A nanobody against a Streptomyces SUKH-3 domain-containing protein

The starting design is a 112-residue nanobody, modelled against a SUKH-3 domain-containing protein from Streptomyces with its CDR2, CDR3 and framework all in contact.

Target sequence: MLVPPPGPFDAAVRFITTYGLLNLTHPSDPESKLITNPTGGYEGDFGEIADLSRELGKRLFRIGYDLPDAGIFVVAEDGEFYCIHHAGVHYLGSDEFEFFGNWVKGDMQSV

Starting nanobody: EVQLVESGGGLVQAGGSLRLSCVASGIGYKLDAMAWYRQPPGNERDWVATIYDGVTKYADSVKGRFTVSRDNAKNTLYLQMNSLEPEDTATYYCWDIPNNIWGQGTLVTVSS

Predicted structure:
């Protein structure tokens, strides 16, 4: 059974309206892409976004993914960014500039 | 809506091969960035491979043994698994990354 997800909180709306539907190629690796796309934005079938939301105590919204690594990027209601990746969950910054910058540099802090 | 259905799983002896299929259905659907994951019994889901725009990437544990491919005309993703080992025993899932859609899985059991 599918219930429509709750509407996105302010931080998610600001990000999506500013940066939605981008396809960014990594400056040092032409095969690496960062896609900003809210499609499928809430809890996946395996609950990884929901699990992280419970662990952090914050609502999260999917704002995109990268390829080919298939990390899922989320923004929290307080504006913090995270990546849910098969190797772990990583913190990517407290605003969009840190988020994009850390993705480019490969700088991630394990959560 | 879009649905992904995996098939091709079964029982196979170590050293054997299987080809898994993931058929996507839905009005206007076209394959885009896709991945294979697997979940060994009693364990967490592990990434296997990703395919996007002619690029493929594999987990180290399957490099050289598994090949991901696709047939866009049939909206079908494939995973060719060769030189299977008991550690490859798992339920295999396909994942539509942009749409965040998972299949229901197909069980592969590799006996020693």
């Amino acid at each position: 059974m599918l219930v429509p997800p709750p509407g996105p909180f302010d931080a998610a709306v600001r990000f999506i309206t500013t940066y939605g539907l981008l396809n960014l190629t990594h400056p040092s690796d032409p095969e690496s892409k960062l896609i900003t796309n809210p499609t499928g934005g809430y809890e996946g079938d395996f609950g990884e976004i929901a699990d992280l939301s419970r662990e952090l105590g914050k609502r999260l919204f999917r704002i995109g993914y990268d390829l080919p690594d298939a990390g899922i990027f989320v923004v929290a209601e307080d504006g913090e960014f995270y990546c849910i990746h098969h190797a772990g969950v990583h913190y990517l910054g407290s605003d969009e500039f840190e988020f994009f910058g850390n993705w480019v540099k490969g700088d991630m802090q394990s959560v | 809506e879009v649905q992904l259905v995996e098939s091709g799983g079964g029982l196979v002896q170590a050293g054997g091969s299987l080809r898994l299929s993931c058929v996507a259905s839905g009005i206007g659907y076209k394959l885009d960035a896709m991945a294979w994951y697997r979940q060994p019994p009693g364990n967490e889901r592990d990434w296997v491979a990703t395919i996007y725009d002619g690029v493929t990437k594999y987990a180290d544990s399957v490099k050289g043994r598994f090949t991901v491919s696709r047939d866009n005309a049939k909206n079908t993703l494939y995973l060719q698994m060769n030189s299977l080992e008991p550690e490859d025993t798992a339920t295999y899932y396909c994942w539509d990354i942009p749409n965040n859609i998972w299949g229901q899985g197909t069980l592969v059991t590799v006996s020693s």

Numbering is sequential along each chain and follows no antibody scheme. In CDR2, the binder's T50, Y52, V55 and K57 meet the target's E31, K33 and L67 to D69. In CDR3, W95, I97 and P98 lie against the target's R62, Y65 and I72. A33 in CDR1 touches the target's L67, while framework residues cover its D45, F46 and H86.

All structures and binding outcomes here are computed, not measured. Each step makes one mutation in the parent, meaning the best design so far.

Step 1. Q: The binder's D53, in CDR2, has no steady contact with the target. What does D to E at position 53 do? A: The variant is expected to be a stronger binder and becomes the parent. E53 finds no steady partner either. Glutamate carries the same charge farther out, but the contacts do not explain the gain.

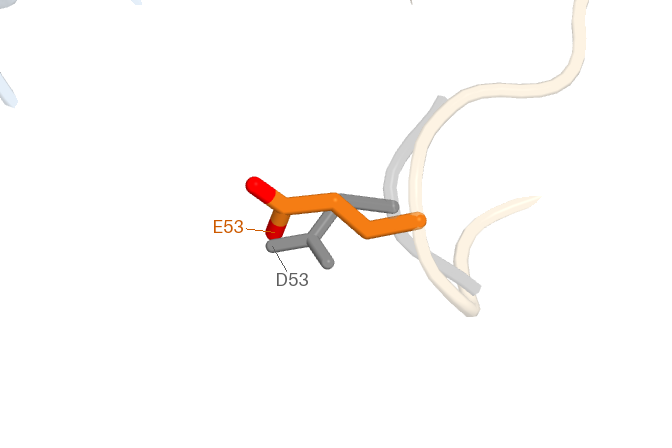
D to E at position 53, with the old side chain gray and the new one orange; target residues, blue in these close-ups, are too distant to appear. Throughout, dashed lines are the polar contacts of just the one model drawn; the text goes by what most predictions agree on, which may be fewer bonds.

Step 2. Q: In CDR3, I97 touches the target's Y65 and L67, and its backbone hydrogen-bonds to R62. How does I to V at position 97 fare? A: A weaker binder is expected, so isoleucine stays. Valine keeps the hydrogen bond and the Y65 contact but misses L67, probably because it is a carbon shorter.

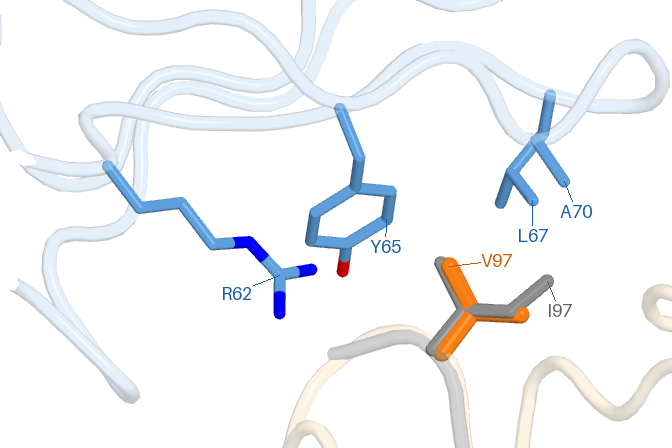
I to V at position 97, with the target's R62, Y65, L67 and A70.

Step 3. Q: G54 in CDR2 makes no lasting target contact. What follows from G to D at position 54? A: Predicted binding is about the same, and the parent stands. Aspartate also stays clear of the target, which may be why the added charge matters little.

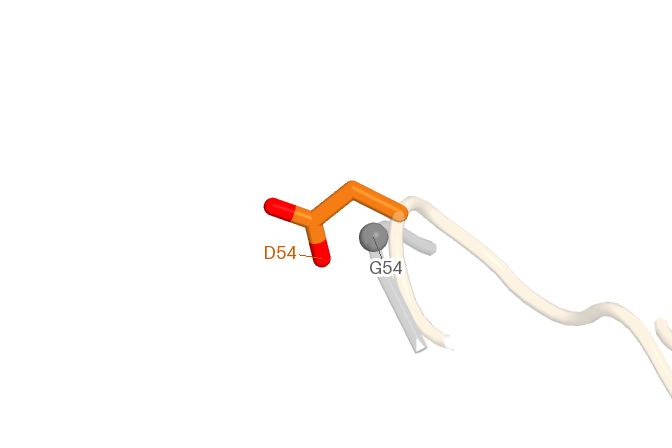
G to D at position 54, with no target residue near enough to draw.

Step 4. Q: V55 in CDR2 rests against the target's E31. What happens with V to T at position 55? A: This variant is expected to be a far weaker binder and is dropped. It cannot be placed reliably on the target. Threonine merely trades a methyl for a hydroxyl, and the contacts offer no explanation for so large an effect.

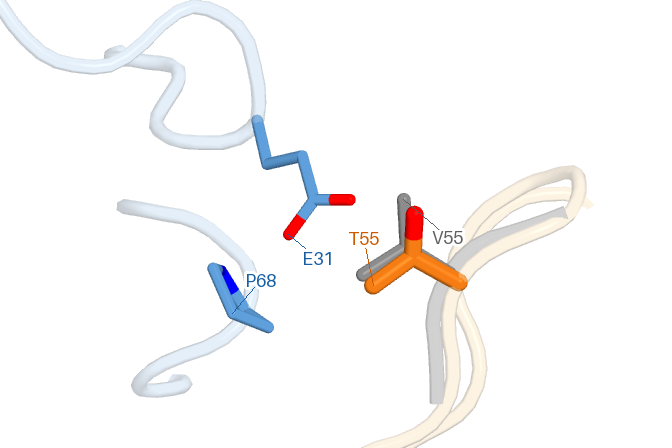
V to T at position 55, overlaid on the parent's pose, with the target's E31 and P68.

Step 5. Q: W95 in CDR3 lies against the target's I72. What comes of W to R at position 95? A: The result is expected to be a stronger binder, and it takes over as parent. R95 gives up I72 and hydrogen-bonds to the backbone of the target's A70, plausibly because its long side chain can bring a donor to the carbonyl.

Other contacts shift too and may contribute. The binder's K57 switches its salt bridge from D69 to E31, I97 reaches A70, and the P98 backbone bonds to R62, which N100 no longer touches.

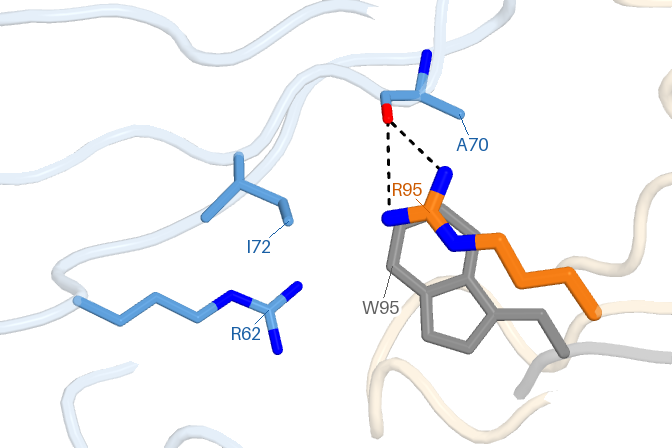
W to R at position 95, with the target's R62, A70 and I72.

Step 6. Q: Y52 in CDR2 hydrogen-bonds to the backbone of the target's E31 and nestles against K33, L67 and P68. What about Y to V at position 52? A: A much weaker binder is expected, and tyrosine stays. No dependable pose emerges. The site probably relies on the shape of tyrosine's ring and the placement of its hydroxyl, and valine offers neither.

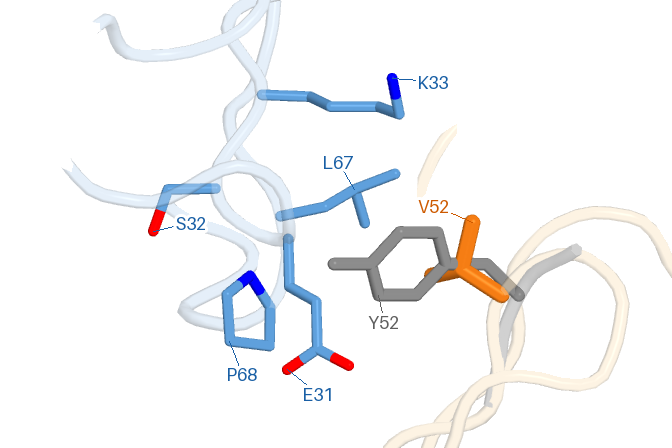
Y to V at position 52, overlaid on the parent's pose, with the target's E31, K33, L67 and P68.

Step 7. Q: D32 in CDR1 has no steady partner on the target. What does D to E at position 32 bring? A: The variant is expected to bind about as well, and is not kept. The longer acid still makes no lasting contact, so the target probably cannot tell them apart.

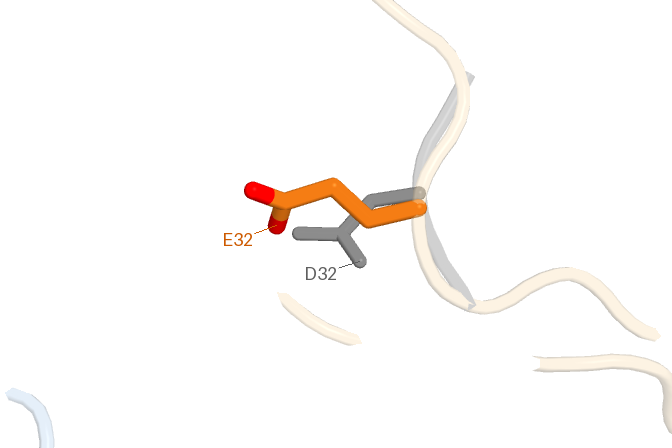
D to E at position 32, with no target residue in range.

Step 8. Q: A33 in CDR1 touches the target's L67. How does A to P at position 33 compare? A: Little change in binding is expected, so alanine remains. Proline keeps L67 and adds Y65, while the binder's V55 loses touch with E31. The gain and loss may cancel.

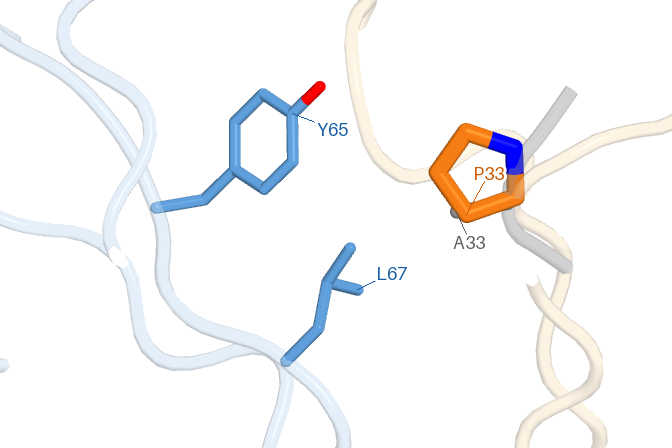
A to P at position 33, with the target's Y65 and L67.

Step 9. Q: Y52 bonds to the target's E31 backbone and contacts K33, L67 and P68. What is the effect of Y to W at position 52? A: It is expected to give a far weaker binder and is discarded. Its placement on the target is uncertain. Tryptophan is aromatic, but it is bulkier and holds its hydrogen-bond donor elsewhere, so it probably cannot reproduce tyrosine's fit.

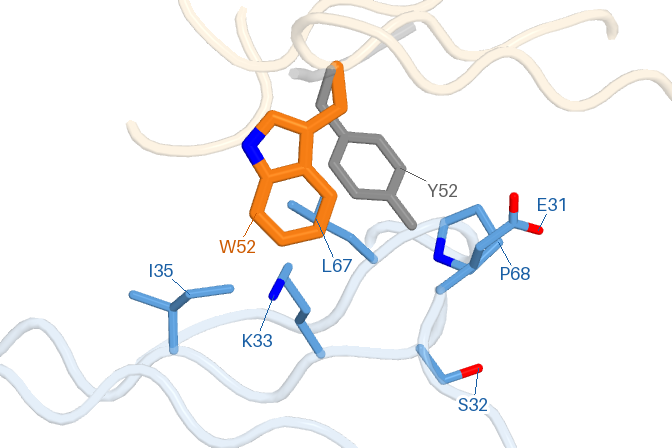
Y to W at position 52, overlaid on the parent's pose, with the target's E31, K33, I35, L67 and P68.

Step 10. Q: R95 hydrogen-bonds to the backbone of the target's A70. Where does R to N at position 95 lead? A: The variant is expected to be a weaker binder, so arginine is retained. N95 has no steady contact, and the binder's K57 swings back from E31 to D69. Asparagine can donate hydrogen bonds but is probably too short to make this one.

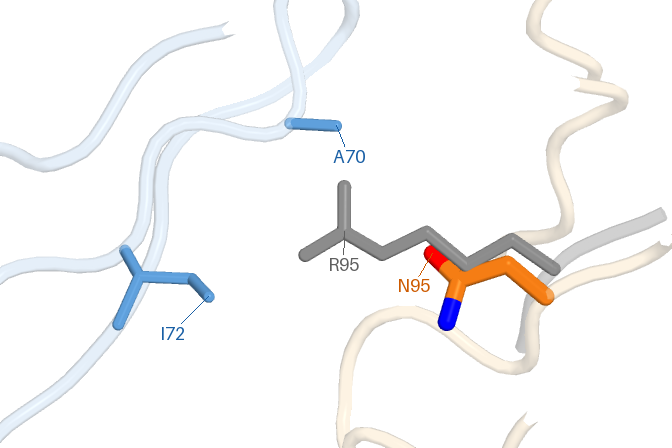
R to N at position 95, with the target's A70 and I72.

Step 11. Q: With Y52 set against the target's K33, L67 and P68 and bonded to the E31 backbone, how does Y to L at position 52 do? A: Expect a much weaker binder, which leaves the parent in place. The model finds no trustworthy pose. Hydrophobic bulk without the flat ring and hydroxyl appears insufficient.

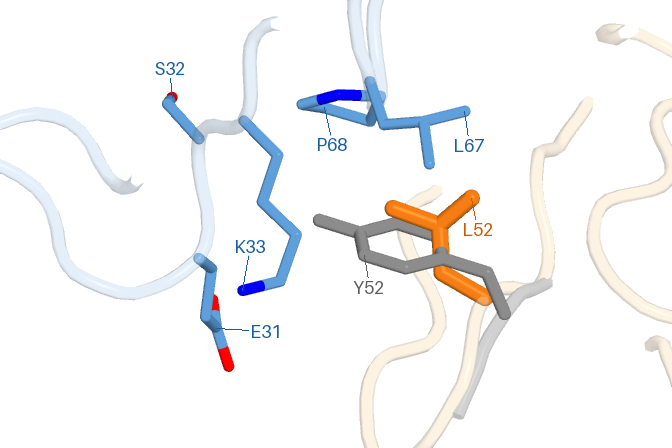
Y to L at position 52, overlaid on the parent's pose, with the target's E31, K33, L67 and P68.

Step 12. Q: V55 still leans on the target's E31, and the parent now carries R95. What does V to T at position 55 do here? A: Predicted binding is essentially unchanged, and valine stays. Threonine keeps the E31 contact. The contrast with step 4 may mean that R95 steadies the pose enough to tolerate this mutation, or may reflect uncertainty in the prediction.

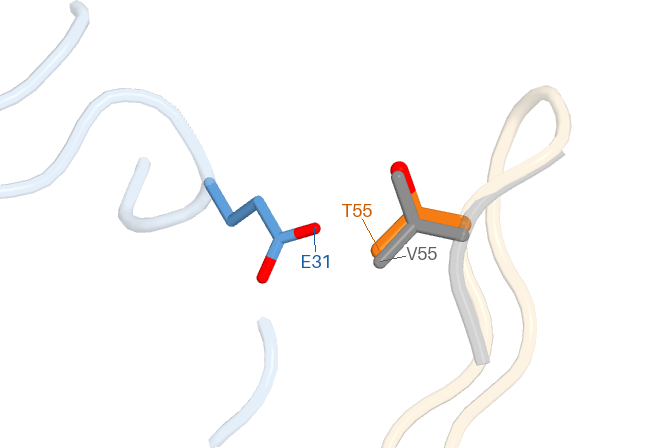
V to T at position 55, with the target's E31.

Step 13. Q: P98 in CDR3 sits against the target's Y65, and its backbone hydrogen-bonds to R62. What results from P to A at position 98? A: A weaker binder is expected, and proline is kept. Alanine preserves both interactions, so the contacts do not account for the drop. Proline's rigid ring may help hold the loop in shape.

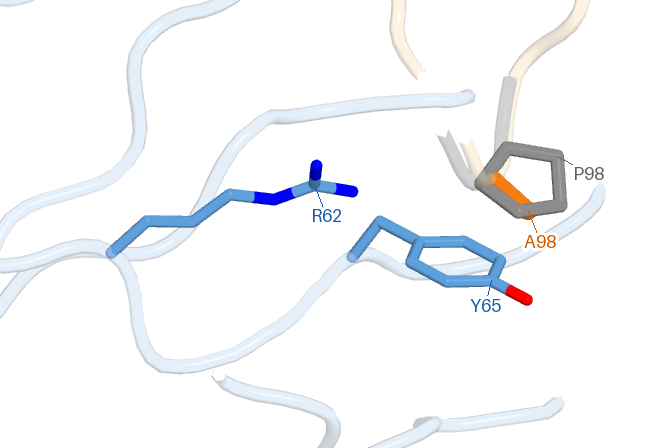
P to A at position 98, with the target's R62 and Y65.

Step 14. Q: Given V55's contact with the target's E31, what happens with V to L at position 55? A: This variant is expected to be a stronger binder and becomes the parent. Leucine still touches E31, and Y52 now presses against it too. The binder's E53 hydrogen-bonds to the target's N23 and meets K33, while framework residues R45 and W102 let go of F46. The longer side chain may seat CDR2 more snugly.

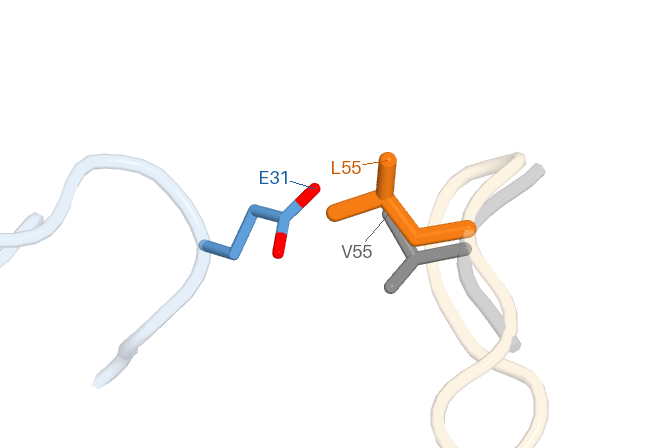
V to L at position 55, with the target's E31.

Step 15. Q: Y52 now touches the target's E31, L67 and P68, and still bonds to the E31 backbone. What of Y to M at position 52? A: The variant is expected to be a far weaker binder and is set aside. It has no reliable pose. Methionine's flexibility seems no substitute for a rigid ring with a hydrogen-bonding tip.

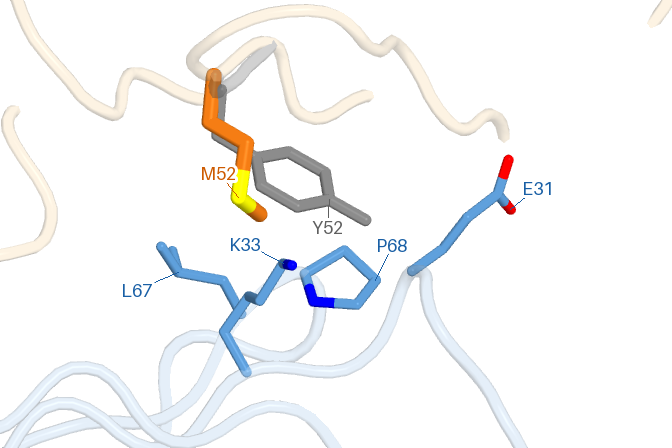
Y to M at position 52, overlaid on the parent's pose, with the target's E31, K33, L67 and P68.

Step 16. Q: L55 lies against the target's E31. How does L to M at position 55 turn out? A: It is expected to be a comparable binder, so leucine stays. Methionine keeps the contact, suggesting that either of these longer nonpolar side chains can fill the space.

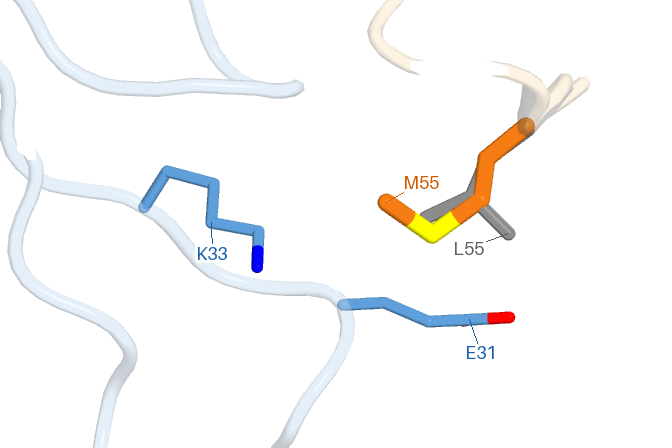
L to M at position 55, with the target's E31 and K33.

The best design comes from step 14 and carries D to E at position 53, V to L at position 55 and W to R at position 95. Its interface is modelled with confidence, and it is expected to be a far stronger binder than the starting design.

Final nanobody: EVQLVESGGGLVQAGGSLRLSCVASGIGYKLDAMAWYRQPPGNERDWVATIYEGLTKYADSVKGRFTVSRDNAKNTLYLQMNSLEPEDTATYYCRDIPNNIWGQGTLVTVSS

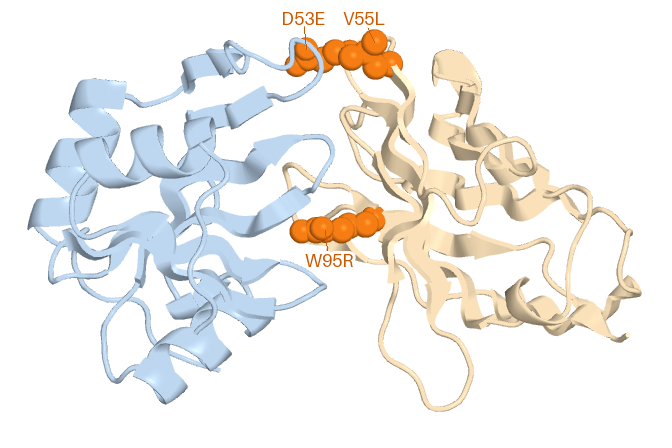
The whole final complex, with the target pale blue, the binder pale orange and the side chains that differ from the start as orange spheres.

In the binder's CDR2, the predictions favor tyrosine at 52, bonded to the target's E31 backbone and lying against L67 and P68. They favor leucine or methionine at 55, beside E31, and glutamate at 53, which in the final model hydrogen-bonds to N23 and forms a salt bridge with K33.

In CDR3, they favor arginine at 95 to reach the target's A70 backbone, isoleucine at 97 to cover Y65, L67 and A70, and proline at 98 beside Y65 and R62. The binder's Y37, T50, K57 and N100 also make contact but are never varied, while the mutations tried at 32, 33 and 54 matter little.

Above all, the predictions argue against replacing Y52, where valine, leucine, methionine and tryptophan all fare far worse. They also disfavor shortening the side chains at 95, 97 and 98, and threonine at 55 is neutral at best.